Client: What surface of the target does the binder cover?

Consultant: The target is an ArnR1-like winged helix-turn-helix domain-containing protein from a Thorarchaeota archaeon. The binder lies across helices and neighboring loops, where exposed hydrophobic side chains sit among charged ones. Every structure and binding outcome here is computed, and none is measured in an assay.

Client: These are the sequences.

Target: MSEKEKLYKAIERAGLGDGLIGRSHGLILEALTTGDFCKSEIFDKVKGKNYLTAPQQVIRATDQLVEIGAVKAVGKRKTEYAEIGEEEEVYSITDRGRILLEDLRAKFSTFER

Starting binder, a 93-residue minibinder: SKIKELIKEIKEKAKELKKKAYEKHKDDKDWKRFAPGEEEEFLGVEPFEIDEDNFSKKEVEDNMQDFQEFAEALGLTKEFEEIKKLLEELLKL

Here is the predicted structure of the unmutated complex.
Amino acid sequence: MSEKEKLYKAIERAGLGDGLIGRSHGLILEALTTGDFCKSEIFDKVKGKNYLTAPQQVIRATDQLVEIGAVKAVGKRKTEYAEIGEEEEVYSITDRGRILLEDLRAKFSTFER
Amino acid sequence: SKIKELIKEIKEKAKELKKKAYEKHKDDKDWKRFAPGEEEEFLGVEPFEIDEDNFSKKEVEDNMQDFQEFAEALGLTKEFEEIKKLLEELLKL
């Protein structure tokens, strides 16, 4: 089974078919091609684009990308937003995520409006 | 005109949904943790920039999709249904 077939099977299993993976996911994946980031840092990079005004949007979309294997947790670090003694998960794009990004770029041409 | 009144109603209801989202989530740990800033800054972001004299179906569809994703992420899918119907009505004109 090809990596692309594994990707779309994972999307189906997560209930994210029928266009639920869209421009917001593309923006997150693009951000993660430039480095590994936690959710607060991802939000700082994408906020204000495509009405991405609430952190829950990035939290939800990032968690969806983890569920389908497009993104993985690779560590933890303290952020400027964390309470004392708390750390945030750091995320990295996977090879599956790069395949998804390529497909999303073909579908949408650009992600930002 | 019908178009102008419809766009006005869409914008008003979108502002109401944004208020509901803020009130529902303002005390959430994740909201405070990202320091989303002040209520005024959040509520002041316009969800729809539809020019009543010059808009396209594509622009309306893109704005609808973006705002639907916002509403779903914040648990306000049912509240979005009314706005969706108004947007669909606009797309028929």

Each candidate changes the reference, meaning the best binder so far. What happens with Asp28→Leu, Phe67→His and Phe70→Ile?

Consultant: The candidate ranks far worse. In the binder's fourth helix, Phe70 rests on target Ala54 and Gln57. The smaller Ile70 keeps Gln57 but trades Ala54 for Leu52, which His67 also reaches. Binder loop position 28 grazes target Gln56 either way. Losing aromatic bulk may matter, though no change is isolated.

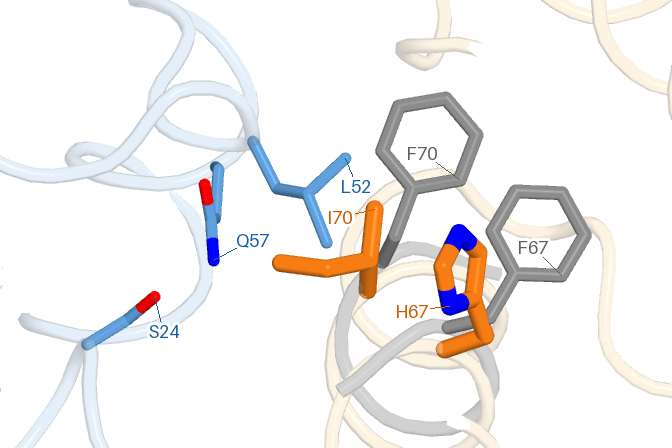
Phe70→Ile and Phe67→His near target Leu52 and Gln57, with the old binder overlaid on the new pose; old side chains are gray, new ones orange and target residues blue. Dashes in these pictures mark polar contacts in a single prediction; the discussion ignores those that don't recur across predictions.

Client: And Phe42→Leu with Val45→Gln?

Consultant: This is a better predicted binder and becomes the reference. In the binder's third helix, Phe42 only skims the target, whereas Leu42 settles against target Phe43, Lys47 and Thr53. In the following loop, Gln45 gives up valine's contact with target Tyr51. The flexible leucine plausibly fits where a rigid ring cannot.

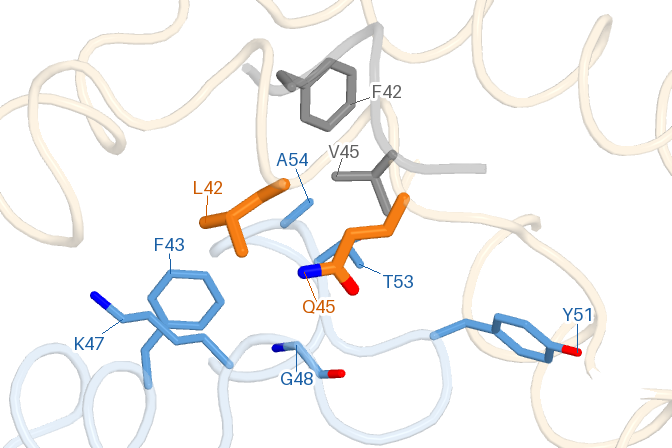
Phe42→Leu and Val45→Gln beside target Phe43, Lys47, Tyr51 and Thr53.

Client: What about Leu43→Gln and Pro47→Ala?

Consultant: The pair is predicted to be harmful. Binder position 43 loses its light touch on target Thr53 and Ala54, and position 47 loses a backbone hydrogen bond to target Tyr51. Proline may help hold that binder loop in shape.

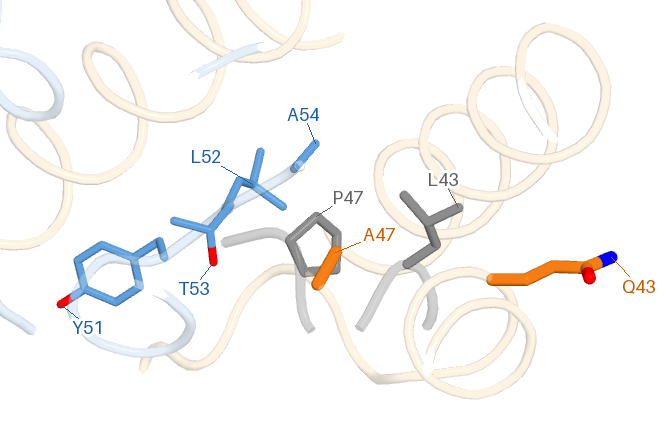
Pro47→Ala and Leu43→Gln near target Tyr51, Leu52, Thr53 and Ala54.

Client: How do Gln45→Ser and Glu49→Ala fare in that loop?

Consultant: They rank worse. Binder Ser45 gains a hydrogen bond to the backbone of target Tyr51, and position 49 remains peripheral. Binder Arg33 loses contact with target Glu88, but the local contacts do not explain the decline.

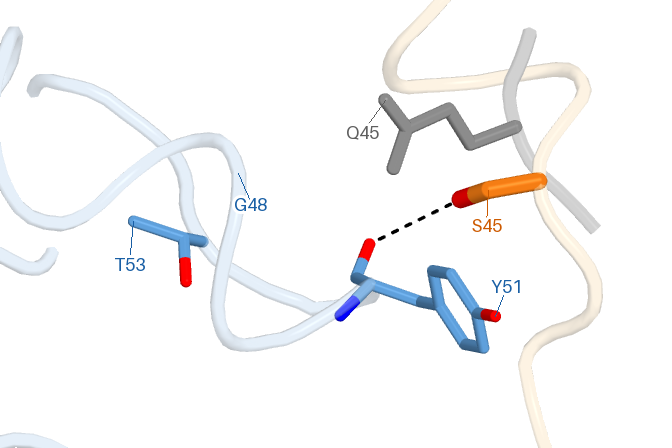
Gln45→Ser beside target Gly48, Tyr51 and Thr53.

Client: What of Phe34→Glu with Glu69→Leu?

Consultant: That is computed to be strongly unfavorable. Phe34, in the binder's second helix, covers a patch including target Phe43, Pro55 and Ile59, which Glu34 largely abandons. Binder Leu69 swaps a hydrogen bond to target Ser24 for contact with Arg60 and Ala61. Putting a charge at a hydrophobic patch is the likelier cost.

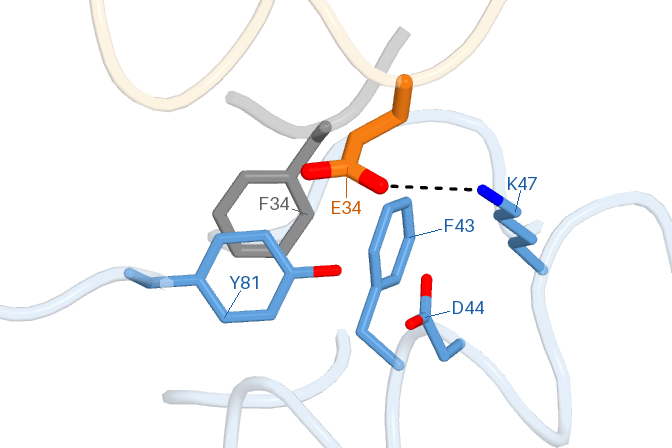
Phe34→Glu near target Phe43, Asp44 and Lys47, with the old binder overlaid on the new pose.

Client: And Lys32→Arg with Glu38→Val?

Consultant: The result is a poorer predicted binder. Binder position 32 hardly engages the target either way. Val38, in a binder loop, reaches target Phe43 and Pro55 but forfeits glutamate's salt bridge to Lys47, suggesting that the added packing cannot replace the charge pair.

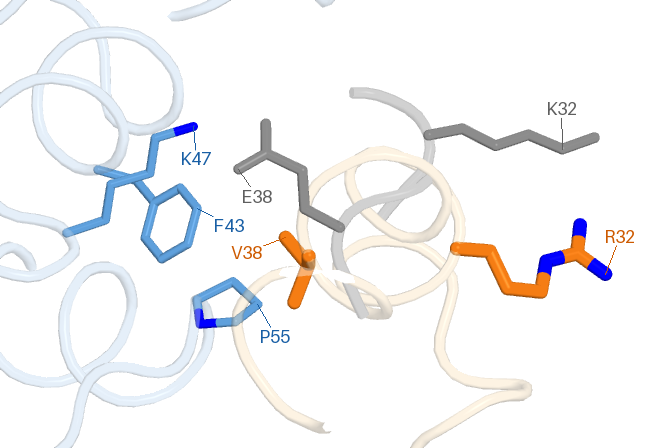
Glu38→Val and Lys32→Arg with target Phe43, Lys47 and Pro55.

Client: What do Ala35→Leu and Leu74→Asn do?

Consultant: Together they are predicted to be helpful, giving a new reference. Binder Ala35 touches target Phe43, and the longer leucine also reaches Pro55, probably covering the hydrophobic patch more fully. Binder Asn74 eases away from target Ala54 and Gln56, while binder Lys18 and Tyr22 gain hydrogen bonds to the target backbone at Tyr51 and Thr53.

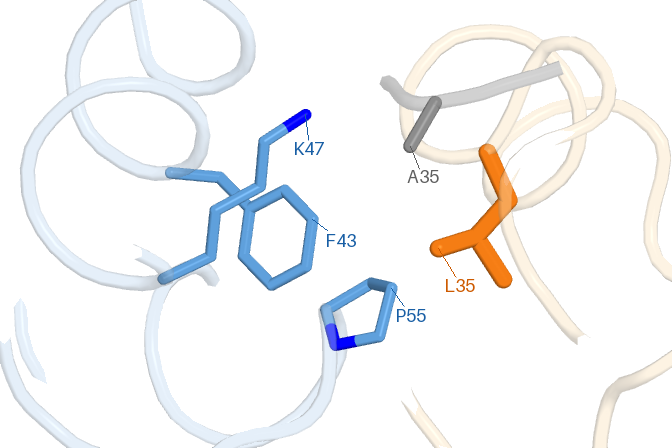
Ala35→Leu beside target Phe43, Lys47 and Pro55.

Client: How about Phe34→Ile, Pro36→Lys and Glu69→Ile?

Consultant: This candidate ranks better and takes over as the reference. Binder Ile34 still covers target Phe43, Pro55 and Ile59. Binder Lys36 keeps proline's contact with target Tyr81 and adds a salt bridge to Asp44, despite nearby positive Lys47. Binder Ile69 leaves target Ser24 for hydrophobic Leu20. Elsewhere, binder Arg33 gains a hydrogen bond to target Ser40. Any of these could contribute.

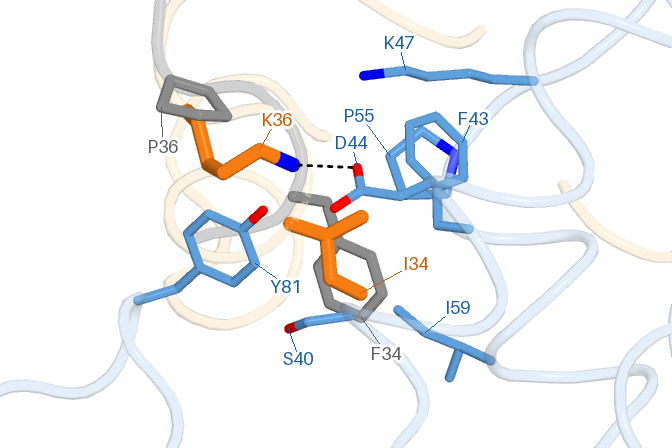
Phe34→Ile and Pro36→Lys among target Phe43, Asp44, Pro55, Ile59 and Tyr81.

Client: What about Lys36→Met and Gln65→Val?

Consultant: They are computed to be unfavorable. Binder Met36 still touches target Tyr81 but cannot pair with Asp44. Binder Gln65 hydrogen-bonds to the target backbone at Gly19 and Ile21, which valine's side chain cannot do. Either polar loss could be responsible.

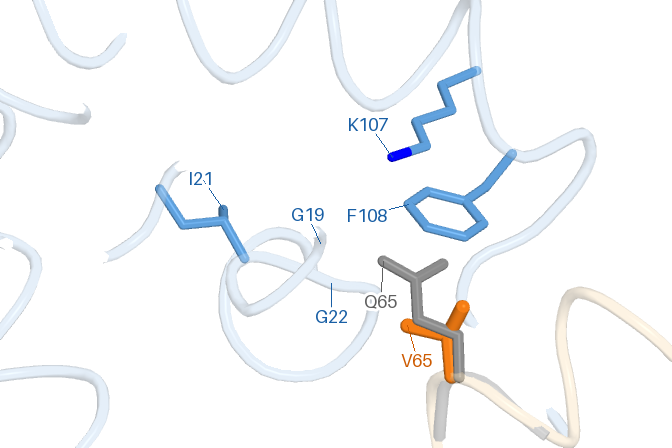
Gln65→Val near target Gly19, Ile21, Gly22 and Phe108.

Client: And Lys18→Glu, Asp66→Ser and Ile69→Arg?

Consultant: These rank far worse, and the binder cannot be placed reliably. In the reference, binder Lys18 bonds to the backbone of target Tyr51, Asp66 pairs with target Arg23 and Arg113, and Ile69 touches target Leu20. Removing an acid and adding arginine near that positive surface may hurt, but the new contacts are unknown.

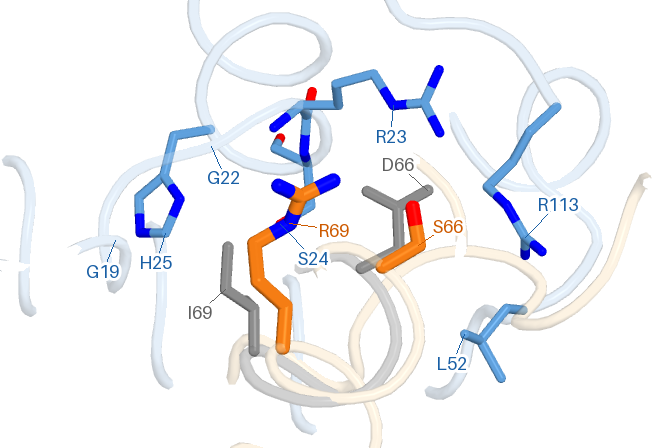
Ile69→Arg and Asp66→Ser near target Arg23 and Arg113, with the candidate overlaid on the reference pose.

Client: What if Ile34→Phe and Ile69→Glu restore the starting residues, alongside Glu38→Met?

Consultant: That makes a poorer predicted binder. Binder Phe34 covers the same hydrophobic patch, and Glu69 trades target Leu20 for hydrogen bonds to Ser24. Binder Met38 loses the salt bridge to target Lys47, as valine does, which again suggests that the acid matters.

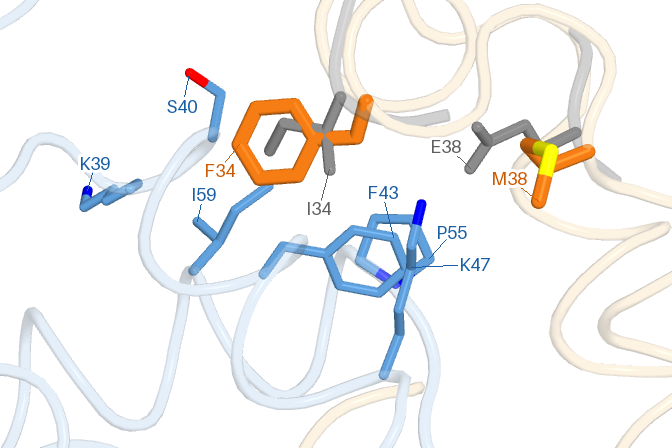
Ile34→Phe and Glu38→Met with target Phe43, Lys47, Pro55 and Ile59.

Client: How do Trp31→Leu, Ile34→Val and Lys36→Phe compare?

Consultant: They are predicted to be very harmful. In the binder's second helix, Leu31 reaches target Ile59 but lacks tryptophan's contact with Ala54 and hydrogen bond to Gln56. Binder Val34 keeps the same partners with less bulk, and Phe36 loses the bridge to target Asp44. Thinner packing and lost polar bonds probably add up.

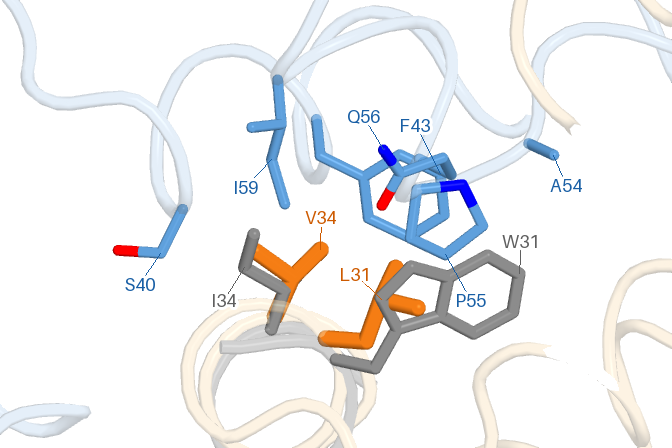
Ile34→Val and Trp31→Leu against target Phe43, Ala54, Pro55, Gln56 and Ile59.

Client: And Glu46→Thr with Glu72→Asp?

Consultant: The candidate ranks far worse, with no trustworthy placement. In the reference, binder Glu46 merely brushes target Tyr51, while Glu72 lies against target Leu20 and forms a salt bridge with Arg60. Aspartate keeps the charge but may lack the reach, though that is uncertain.

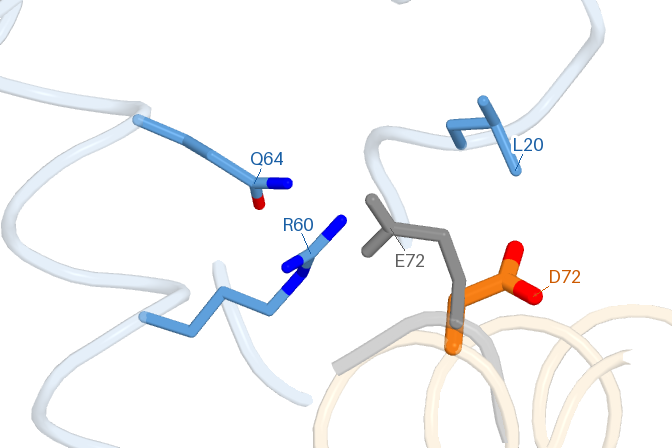
Glu72→Asp near target Leu20, Arg60 and Gln64.

Client: What about Glu38→Gln, Ile69→Glu and Glu72→Lys?

Consultant: This set is computed to be unfavorable. Binder Gln38 holds target Lys47 by a hydrogen bond instead of a salt bridge. Binder Glu69 again leaves target Leu20 for Ser24, and Lys72 scarcely meets Leu20 or the like-charged Arg60. Charge pairing and hydrophobic cover both appear to suffer.

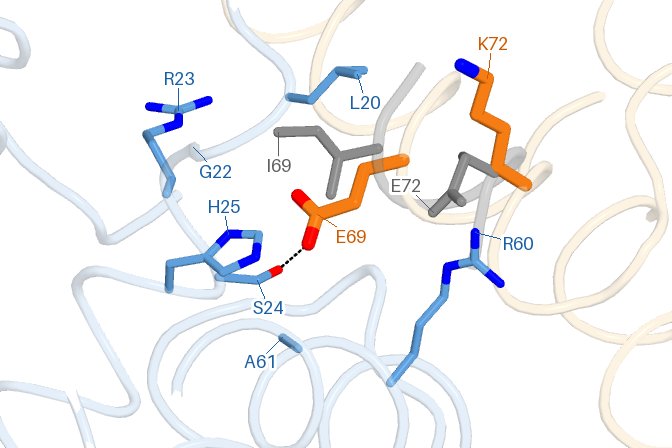
Ile69→Glu and Glu72→Lys near target Leu20, Ser24 and Arg60.

Client: And Ile34→Val, Phe48→Lys and Asp66→Tyr?

Consultant: This is a much poorer predicted binder, and its position is unresolved. Binder Phe48 has little target contact to lose, Val34 offers less bulk for the hydrophobic patch, and Tyr66 lacks the charge that pairs with target Arg23 and Arg113. The charge loss is a plausible cause, though not an isolated one.

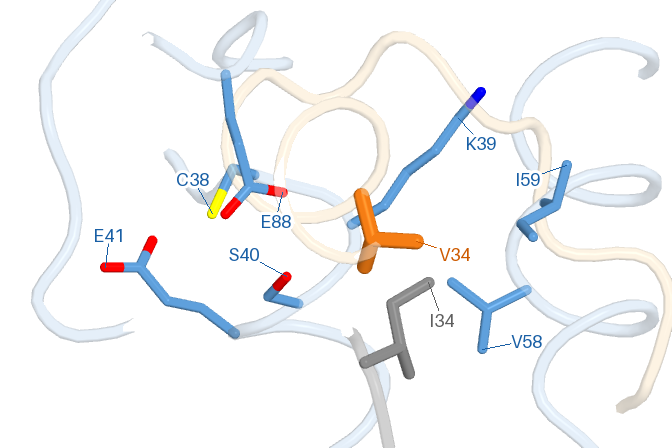
Ile34→Val near target Lys39, Ser40 and Ile59, with the candidate overlaid on the reference pose.

Client: What happens with Phe70→Lys and Ala73→Lys?

Consultant: They are predicted to be severely harmful, leaving no dependable model of the complex. In the reference, binder Phe70 rests on target Leu52, Ala54 and Gln57, and Ala73 sits against Gln57 and Arg60. Long, positive side chains probably suit neither the hydrophobic surface nor the neighboring arginine.

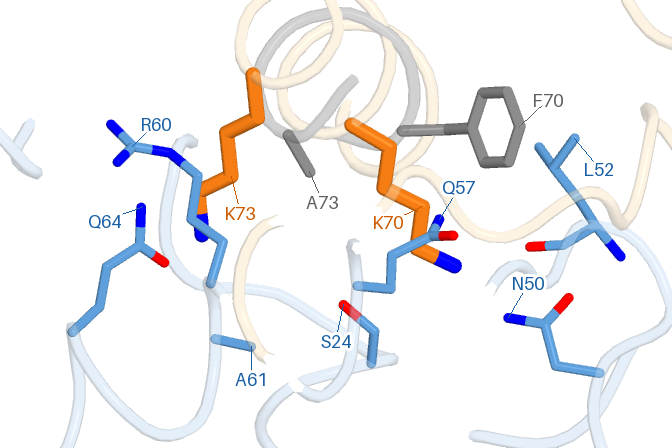
Phe70→Lys and Ala73→Lys near target Leu52, Gln57 and Arg60, with the candidate overlaid on the reference pose.

Client: How about Lys36→Leu and Phe67→Leu?

Consultant: The pair ranks far worse. Binder Leu36 loses both target Asp44 and Tyr81. Binder Leu67 still touches target Leu52, so position 36 is the more visible loss, although the missing ring could also affect the binder's own packing.

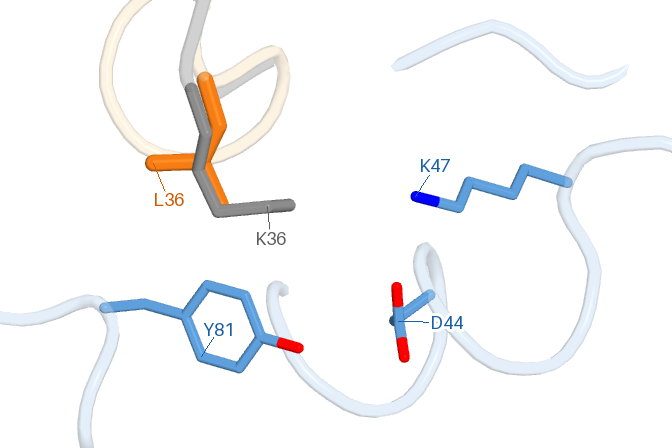
Lys36→Leu near target Asp44, Lys47 and Tyr81.

Client: And Lys36→Pro, Gln68→Met and Ile69→Met?

Consultant: These are computed to be highly unfavorable. Both binder methionines keep target Leu20 and add neighboring loop residues, but Pro36 has no stable target contact. Binder Arg33 also loses its hydrogen bond to target Ser40. The extra hydrophobic contact apparently does not compensate.

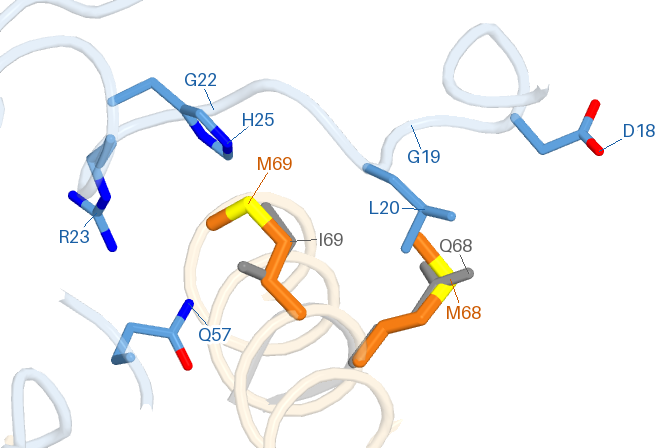
Ile69→Met and Gln68→Met beside target Gly19, Leu20 and Gly22.

Client: Which design is best overall?

Consultant: The one carrying Phe34→Ile, Ala35→Leu, Pro36→Lys, Phe42→Leu, Val45→Gln, Glu69→Ile and Leu74→Asn. It ranks far better than the start, and its interface is predicted with confidence.

Final binder: SKIKELIKEIKEKAKELKKKAYEKHKDDKDWKRILKGEEEELLGQEPFEIDEDNFSKKEVEDNMQDFQIFAEANGLTKEFEEIKKLLEELLKL

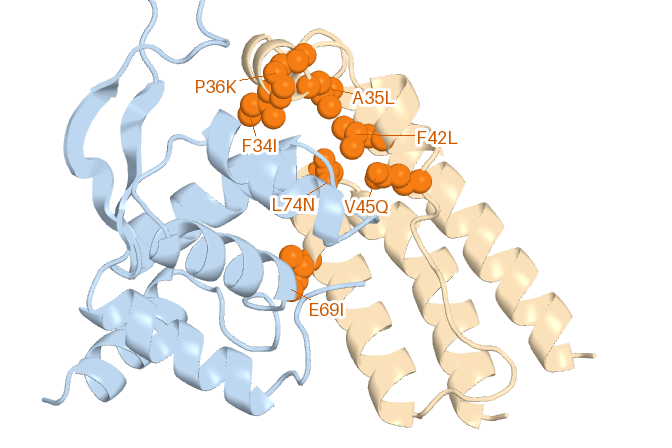
The final complex, with the target pale blue, the binder pale orange and side chains that differ from the start as orange spheres.

Client: What does this target want from a binder?

Consultant: Since changes come in groups, each position's role is an inference. The predictions favor hydrophobic cover from binder Trp31, Ile34, Leu35 and Leu42 over the region around target Phe43, Pro55 and Ile59. They also favor binder Phe67 and Phe70 on target Leu52, Ile69 on target Leu20, and a small Ala73 beside target Gln57.

Around that packing, they favor matched charges: binder Lys36 for target Asp44, Glu38 for Lys47, Asp66 for Arg23 and Arg113, and Glu72 for Arg60. Binder Gln65 supplies hydrogen bonds to the target backbone. They disfavor charges at binder positions 34 and 70, shrinking Trp31 or Glu72, positive residues facing the target's arginines, and trading salt bridges for extra hydrophobic contact.